Biochemist: Our starting design is an 80-residue minibinder against the phosphohistidine phosphatase SixA from a Gammaproteobacteria bacterium.

Target sequence: MTKSVLLIMRHAKSDQSANVADFERPLNERGLRDAEKMGAWLKAQKIIPDRIVSSPAMRAKQTTQIVCKQLGSDIKDIIWDERVYEAGLGNLLDVISDHKINANCLMLTGHNPVLEQLLEYLSQDEARRNKDGKLLTAAAIAVLQYDETGISTEMQSGGLMELIRPKEI

Starting binder: MSDPNTVTVRVAYEGPDADGEFDSYWATFRAERVGDGWRFEYLPELDPPRYHLEYLRAESNIPDDLRARLERLAEAALRR

The two are predicted to dock like this:
Amino acid sequence: MTKSVLLIMRHAKSDQSANVADFERPLNERGLRDAEKMGAWLKAQKIIPDRIVSSPAMRAKQTTQIVCKQLGSDIKDIIWDERVYEAGLGNLLDVISDHKINANCLMLTGHNPVLEQLLEYLSQDEARRNKDGKLLTAAAIAVLQYDETGISTEMQSGGLMELIRPKEI
Amino acid sequence: MSDPNTVTVRVAYEGPDADGEFDSYWATFRAERVGDGWRFEYLPELDPPRYHLEYLRAESNIPDDLRARLERLAEAALRR
Repeated sequence: MTKSVLLIMRHAKSDQSANVADFERPLNERGLRDAEKMGAWLKAQKIIPDRIVSSPAMRAKQTTQIVCKQLGSDIKDIIWDERVYEAGLGNLLDVISDHKINANCLMLTGHNPVLEQLLEYLSQDEARRNKDGKLLTAAAIAVLQYDETGISTEMQSGGLMELIRPKEI
Repeated sequence: MSDPNTVTVRVAYEGPDADGEFDSYWATFRAERVGDGWRFEYLPELDPPRYHLEYLRAESNIPDDLRARLERLAEAALRR
């Protein structure tokens, strides 16, 4: 692969009825199915991250592990970065900067609203909202492409190649 | 001199909107230290309209989990 890719994934739908601390809130049944569907989509498109960074919050952890399993990647290689949980934009840019070195395809799984802010910040293109006016819905994946110089955290540095939501596949 | 007992805190909050749709929102509050506790005032105007949750204007409507997170953030913001 001669071009670098950044995958921005919002965790799948969580269980709103769970009586647990936010950090421990798991995926609901739809969220589990959507995470599998999105992992299968990445595999079908031959978009295989060689570095996976995720929030350690339960709903993001479950999303990332399911996607990793669909891709056939080793879940022990997932990097859990606590900064992705309850992060501001600057924290996410730092996470990307720390983990992009020698990565050809970096996947970042995290939380809204900051992930939408990150997508709007990095993308050269205006990201398209769905029919309900939503941008990065639960389990959605944005695919940002860069040239051979690699992933960049500069404003509007990435070409938005795809924004895929589970309902669209 | 700025108010030494007041900070602005912003949190990512997952909850229902006015139509009951569950999603993630920026929620920004003015936090004022009052004795050993905190008072929170919702400041929706500091975030884009798509994040506005009108029910948060009443402090009594702040869910306990969100309040606990806000207290942690406010304590951290005042600490040096």

How does it sit?

Structural biologist: The structures and binding outcomes here are all computational estimates, and none has been measured. On the binder's first two strands, E14 forms a salt bridge with target R59, D23 pairs with target R10 and K134, and W26 rests against target P113 and V114. Binder loop residue Y51 also meets target P113, while helix residues R69 and R72 pair with target E86.

Biochemist: Binder A58 lies in a loop with no lasting target contact. Would A58D count as an affinity-maturing mutation?

Structural biologist: Yes, predicted affinity improves, and this variant becomes the working design. The aspartate makes no lasting contact either, so the contacts don't explain the gain.

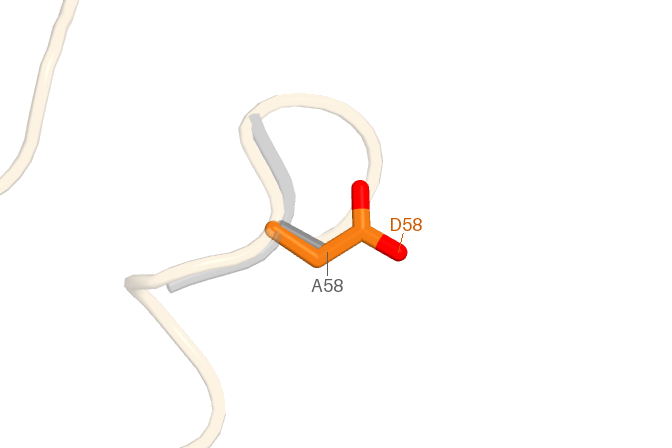
Binder A58D, with the old side chain gray and the new one orange; target residues, blue in close-ups, are too distant to appear. Dashes in these pictures mark polar contacts in a single prediction; the discussion ignores those that don't recur across predictions.

Biochemist: Binder A12, on the first strand, grazes target N112 and P113, while loop D17 and helix D64 have no regular partners. What do A12I, D17P and D64P together do to affinity?

Structural biologist: They sharply reduce predicted affinity, leaving no reliable binding arrangement. Isoleucine might crowd the interface, or the prolines might strain the backbone.

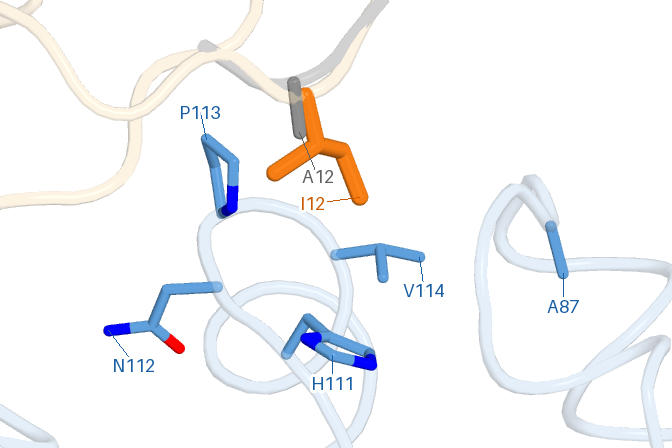
Binder A12I, overlaid on the earlier pose, near target A87, H111, N112 and P113.

Biochemist: Binder E21 brushes target K134, Y51 meets target P113 and hydrogen-bonds to E116, and R72 now only skims target E86. Does the E21V, Y51Q, R72Q variant lose affinity?

Structural biologist: Yes, a large loss is predicted, and its placement is uncertain. Removing the aromatic ring from the target's proline is a plausible cause, though the mutations can't be separated.

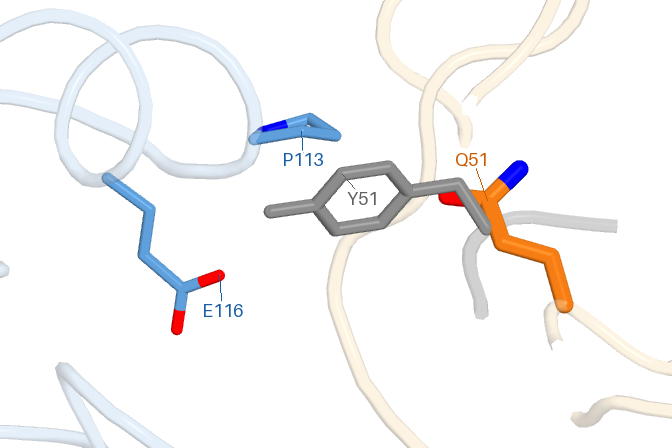
Binder Y51Q, overlaid on the earlier pose, with target P113 and E116.

Biochemist: Would A12I alone, enlarging that small side chain beside target N112 and P113, mature affinity?

Structural biologist: No, it severely erodes computed affinity, and no convincing complex emerges. In this sequence, there may be too little room for a branched side chain.

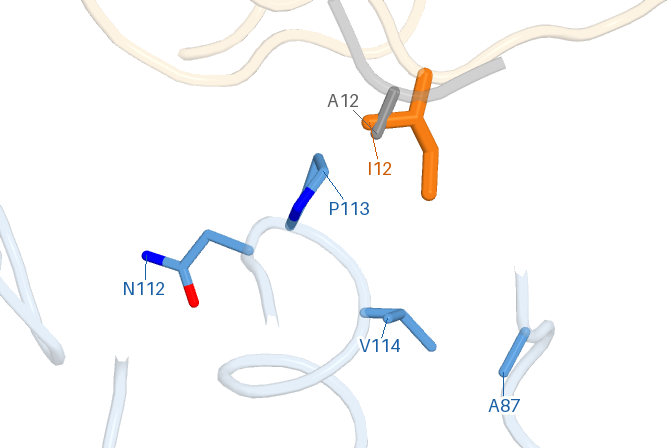
Binder A12I with target A87, N112, P113 and V114.

Biochemist: Binder loop residue F22 leans on target Q16, Y51 engages target P113 and E116, and R69 pairs with target E86. What do F22L, Y51S and R69Q do?

Structural biologist: They greatly reduce expected affinity, with no dependable pose. Losing two aromatic rings and a salt bridge together probably removes too much support.

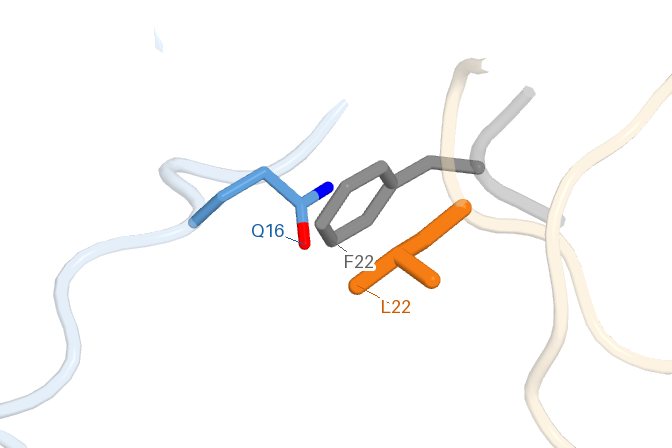
Binder F22L with target Q16.

Biochemist: Binder E14 hydrogen-bonds to target S14 and Q16 and forms salt bridges with target R25 and R59. Does E14R lose affinity?

Structural biologist: Yes, predicted affinity falls steeply, and the binder can't be placed reliably. The likely reason is repulsion, since a positive side chain now faces two target arginines.

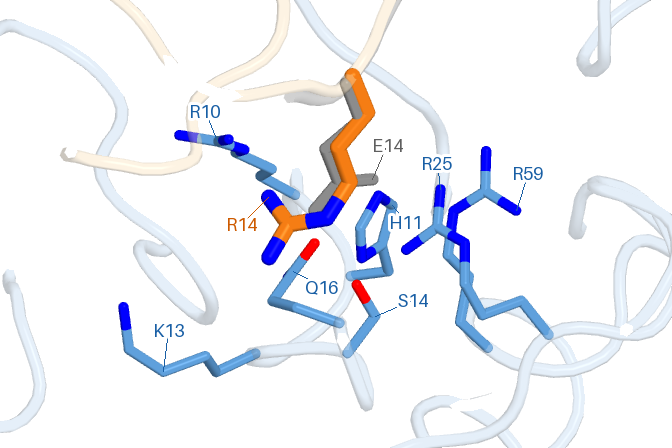
Binder E14R, overlaid on the earlier pose, near target S14, Q16, R25 and R59.

Biochemist: Binder E21 grazes target K134. On the second strand, S24 hydrogen-bonds to target R10 and nestles against N112 and P113. Binder loop residue R50 pairs with target E116 and E120, though it lies near the target's positive R129. Would E21I, S24T and R50D mature affinity?

Structural biologist: No, modelled affinity erodes badly, and the docking is unresolved. Aspartate could repel the target glutamates, and threonine's extra methyl could crowd a snug site.

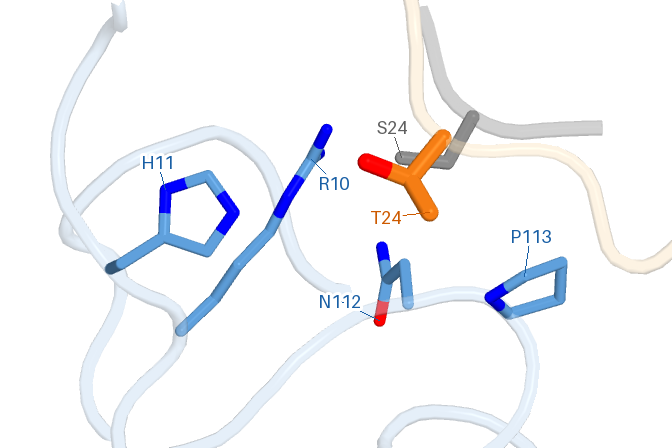
Binder S24T, overlaid on the earlier pose, with target R10, H11, N112 and P113.

Biochemist: Binder A12 still skims target N112 and P113, and loop residues P16 and D17 have no stable contacts. What do A12I, P16K and D17P do to affinity?

Structural biologist: They raise predicted affinity greatly, and all three join A58D in the working design. I12 settles against target Y85, A87 and H111, K16 brushes target Q16, and P17 has no regular partner. Elsewhere, binder R10 now meets target A87, binder Y13 rests on target D22, and E14 gains a backbone hydrogen bond to that aspartate. Binder R69 loses its salt bridge to target E86. Since A12I alone is harmful, the altered loop may let the strand shift so that isoleucine fits.

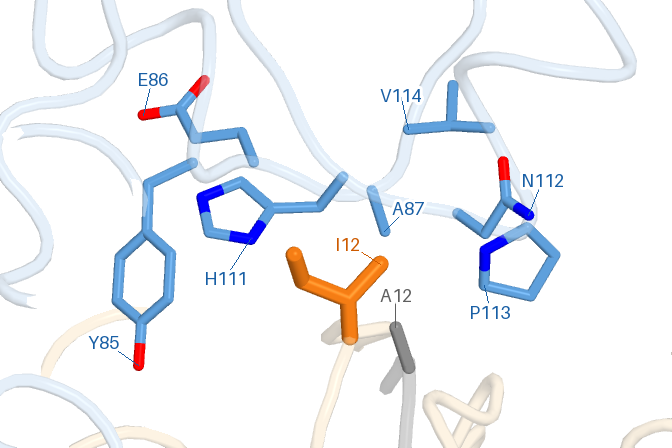
Binder A12I with target Y85, A87, H111 and their neighbors.

Biochemist: Binder I12 and K16 have those new contacts, and Y51 still meets target P113 and E116. Does the I12A, K16P, Y51E variant lose affinity?

Structural biologist: Yes, the computed loss is large, with no trustworthy pose. Alanine presumably gives up the hydrophobic contact, while glutamate could repel target E116. Restoring the loop proline may contribute too.

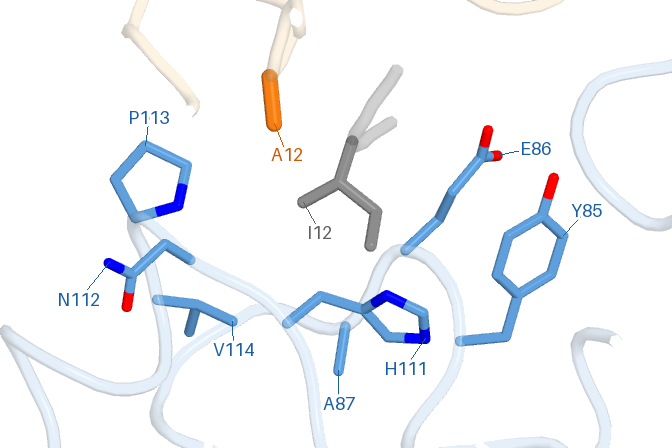
Binder I12A with target Y85, A87, H111 and their neighbors.

Biochemist: The binder's own R10, on the first strand, lies against target A87. Would R10Y be affinity-maturing?

Structural biologist: No, predicted affinity erodes sharply, and no clear arrangement remains. A rigid ring may not fit where flexible arginine does, though that contact alone hardly explains so large an effect.

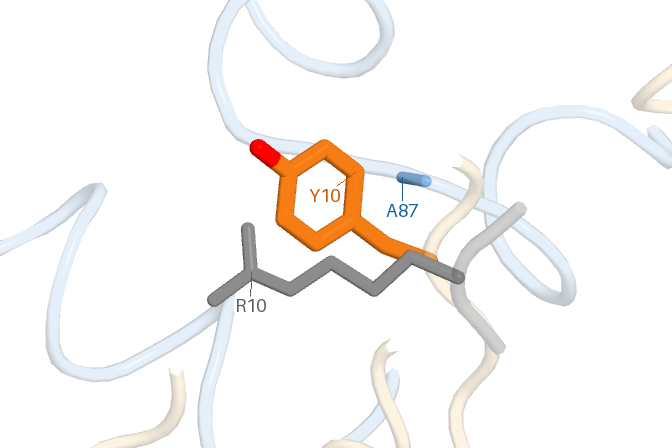
Binder R10Y with target A87.

Biochemist: Along that strand, binder R10 rests on target A87 and V11 just reaches it. E14 bonds with target S14, D22, R25 and R59, despite sharing D22's charge. What do R10E, V11A and E14L do?

Structural biologist: They cut expected affinity heavily and leave the placement uncertain. Leucine cannot pair with the target arginines, a likely cost, but the other mutations may share the blame.

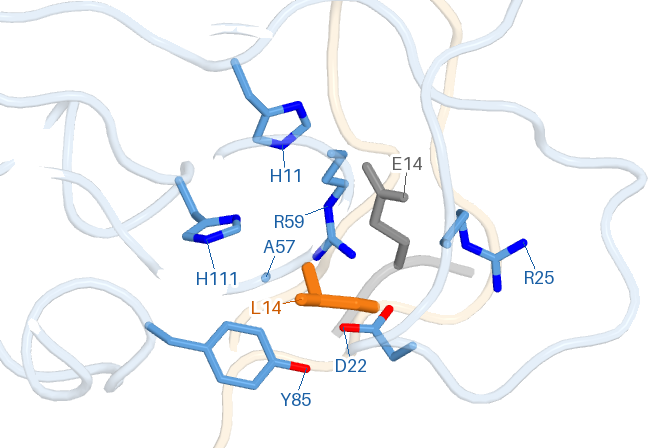
Binder E14L, overlaid on the earlier pose, near target D22, R25 and R59.

Biochemist: Binder I12 sits against target Y85, A87 and H111, Y51 engages target P113 and E116, and R69 now lies along target Y85 and hydrogen-bonds to it. Does the I12K, Y51L, R69M variant lose affinity?

Structural biologist: Yes, modelled affinity drops a long way, without a credible complex. Lysine may bury a charge, and neither leucine nor methionine can replace those side-chain hydrogen bonds.

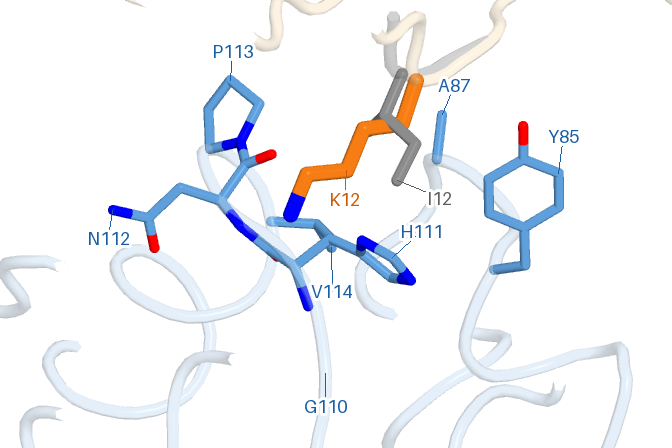
Binder I12K, overlaid on the earlier pose, near target Y85, A87 and H111.

Biochemist: Binder I12 fills that same patch, E14 reaches target R25 and R59, and loop residue E21 now forms a salt bridge with target K134. Would I12L, E14D and E21Y mature affinity?

Structural biologist: No, they severely erode predicted affinity, and the pose is unclear. Leucine branches differently, aspartate has a shorter reach, and tyrosine lacks the charge. Any of these could matter.

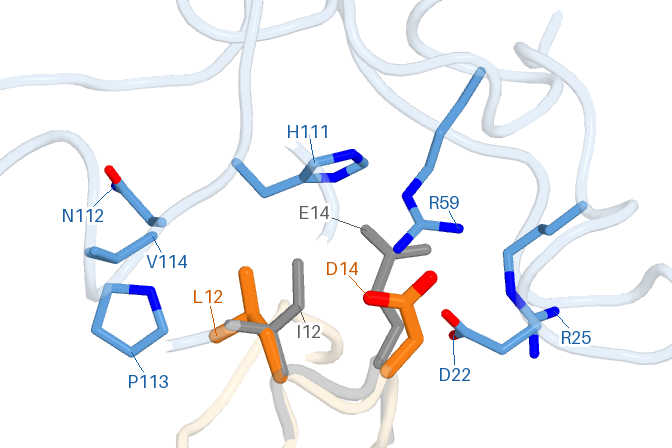
Binder I12L and E14D, overlaid on the earlier pose, near target D22, R25, R59 and H111.

Biochemist: With binder E14 at those target arginines, K16 grazing target Q16 and R69 on target Y85, what do E14Q, K16N and R69M do?

Structural biologist: They greatly reduce computed affinity, with no settled docking. Glutamine keeps glutamate's size but loses its charge, which suggests the salt bridges matter, although this variant doesn't isolate them.

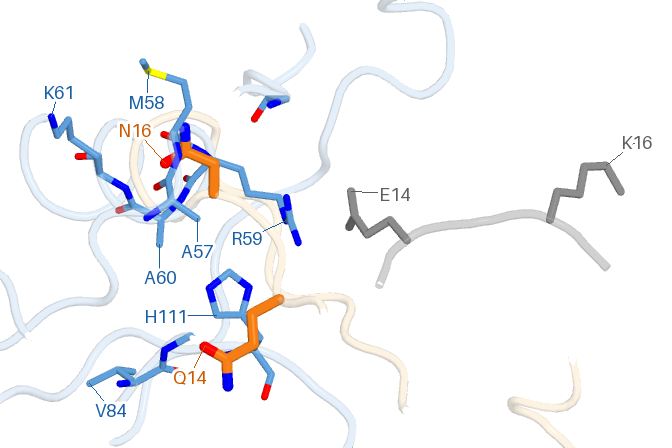
Binder E14Q and K16N, overlaid on the earlier pose, near target R25, R59, Y85 and H111.

Biochemist: Binder E54 is in a loop without a persistent target contact. Does E54Q lose affinity?

Structural biologist: No, predicted affinity is roughly preserved. Glutamine finds no target partner either, so this charge seems dispensable. The working design keeps E54.

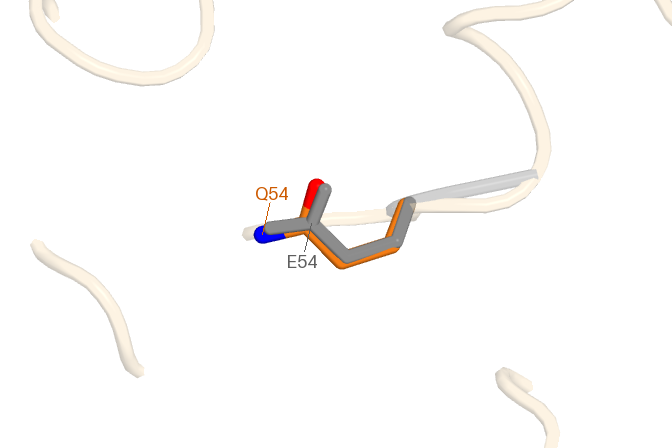
Binder E54Q, with no target residue close enough to draw.

Biochemist: Binder D64, in the helix, also has no regular target partner. Would D64P alone mature affinity?

Structural biologist: No, expected affinity stays about flat, so it isn't carried forward. Proline adds no lasting contact and seems tolerated here. This variant differs from the earlier A12I, D17P, D64P combination only by P16K, which points to that loop mutation as important for accommodating I12.

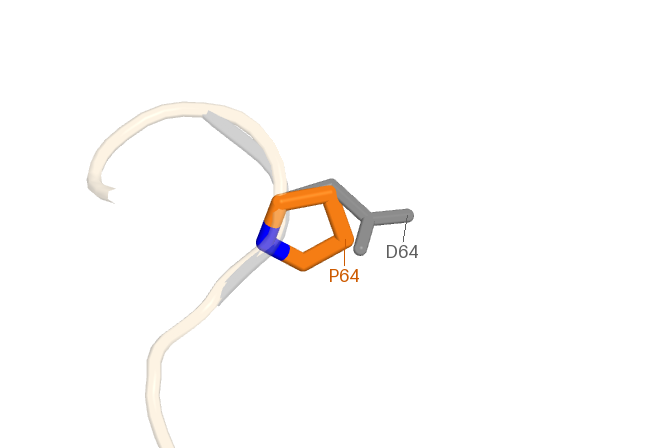
Binder D64P, with no target residue close enough to draw.

Biochemist: Binder D23, on the second strand, forms salt bridges with target R10 and K134. What does D23V do to affinity?

Structural biologist: It reduces predicted affinity drastically, leaving no reliable pose. Valine probably leaves those positive side chains short of an acidic partner.

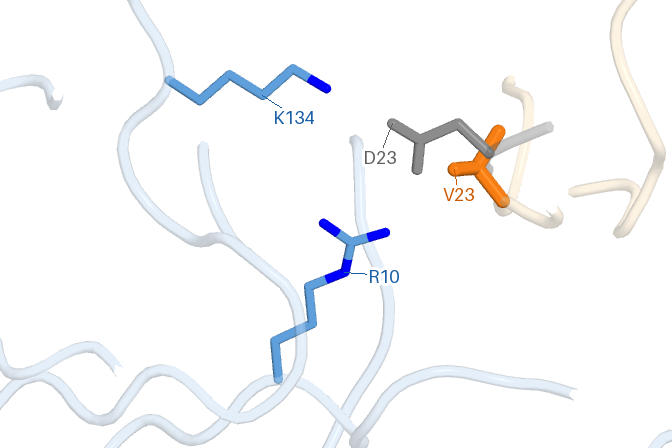
Binder D23V, overlaid on the earlier pose, with target R10 and K134.

Biochemist: Which design comes out best overall?

Structural biologist: The one carrying A12I, P16K, D17P and A58D. It is predicted to bind far better than the start, with a confidently modelled interface.

Final binder: MSDPNTVTVRVIYEGKPADGEFDSYWATFRAERVGDGWRFEYLPELDPPRYHLEYLRDESNIPDDLRARLERLAEAALRR

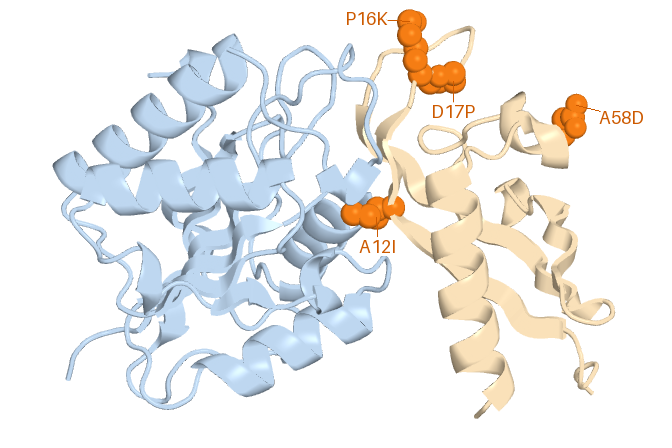
The final complex, with the target pale blue, the binder pale orange and the side chains changed by A12I, P16K, D17P and A58D as orange spheres.

Biochemist: What does this target want from a binder?

Structural biologist: The predictions favor acidic side chains facing its basic ones: binder E14 at target R25 and R59, and binder D23 at target R10 and K134. They favor hydrophobic I12 against target Y85, A87 and H111 when accompanied by the K16 and P17 loop, along with binder R10 beside target A87. Binder D58 helps for reasons that remain unclear.

The model also places the binder's aromatic W26 and Y51 around target P113, F22 against target Q16 and R25, small S24 at target N112, E21 at target K134 and R69 on target Y85. These look worth keeping, though no variant tests any of them alone.

The predictions argue against a positive charge at binder position 14, valine at 23, tyrosine at 10, and isoleucine at 12 with the original loop. They favor judging the strand and its loop together, because a mutation that is harmful alone can belong to the best combination.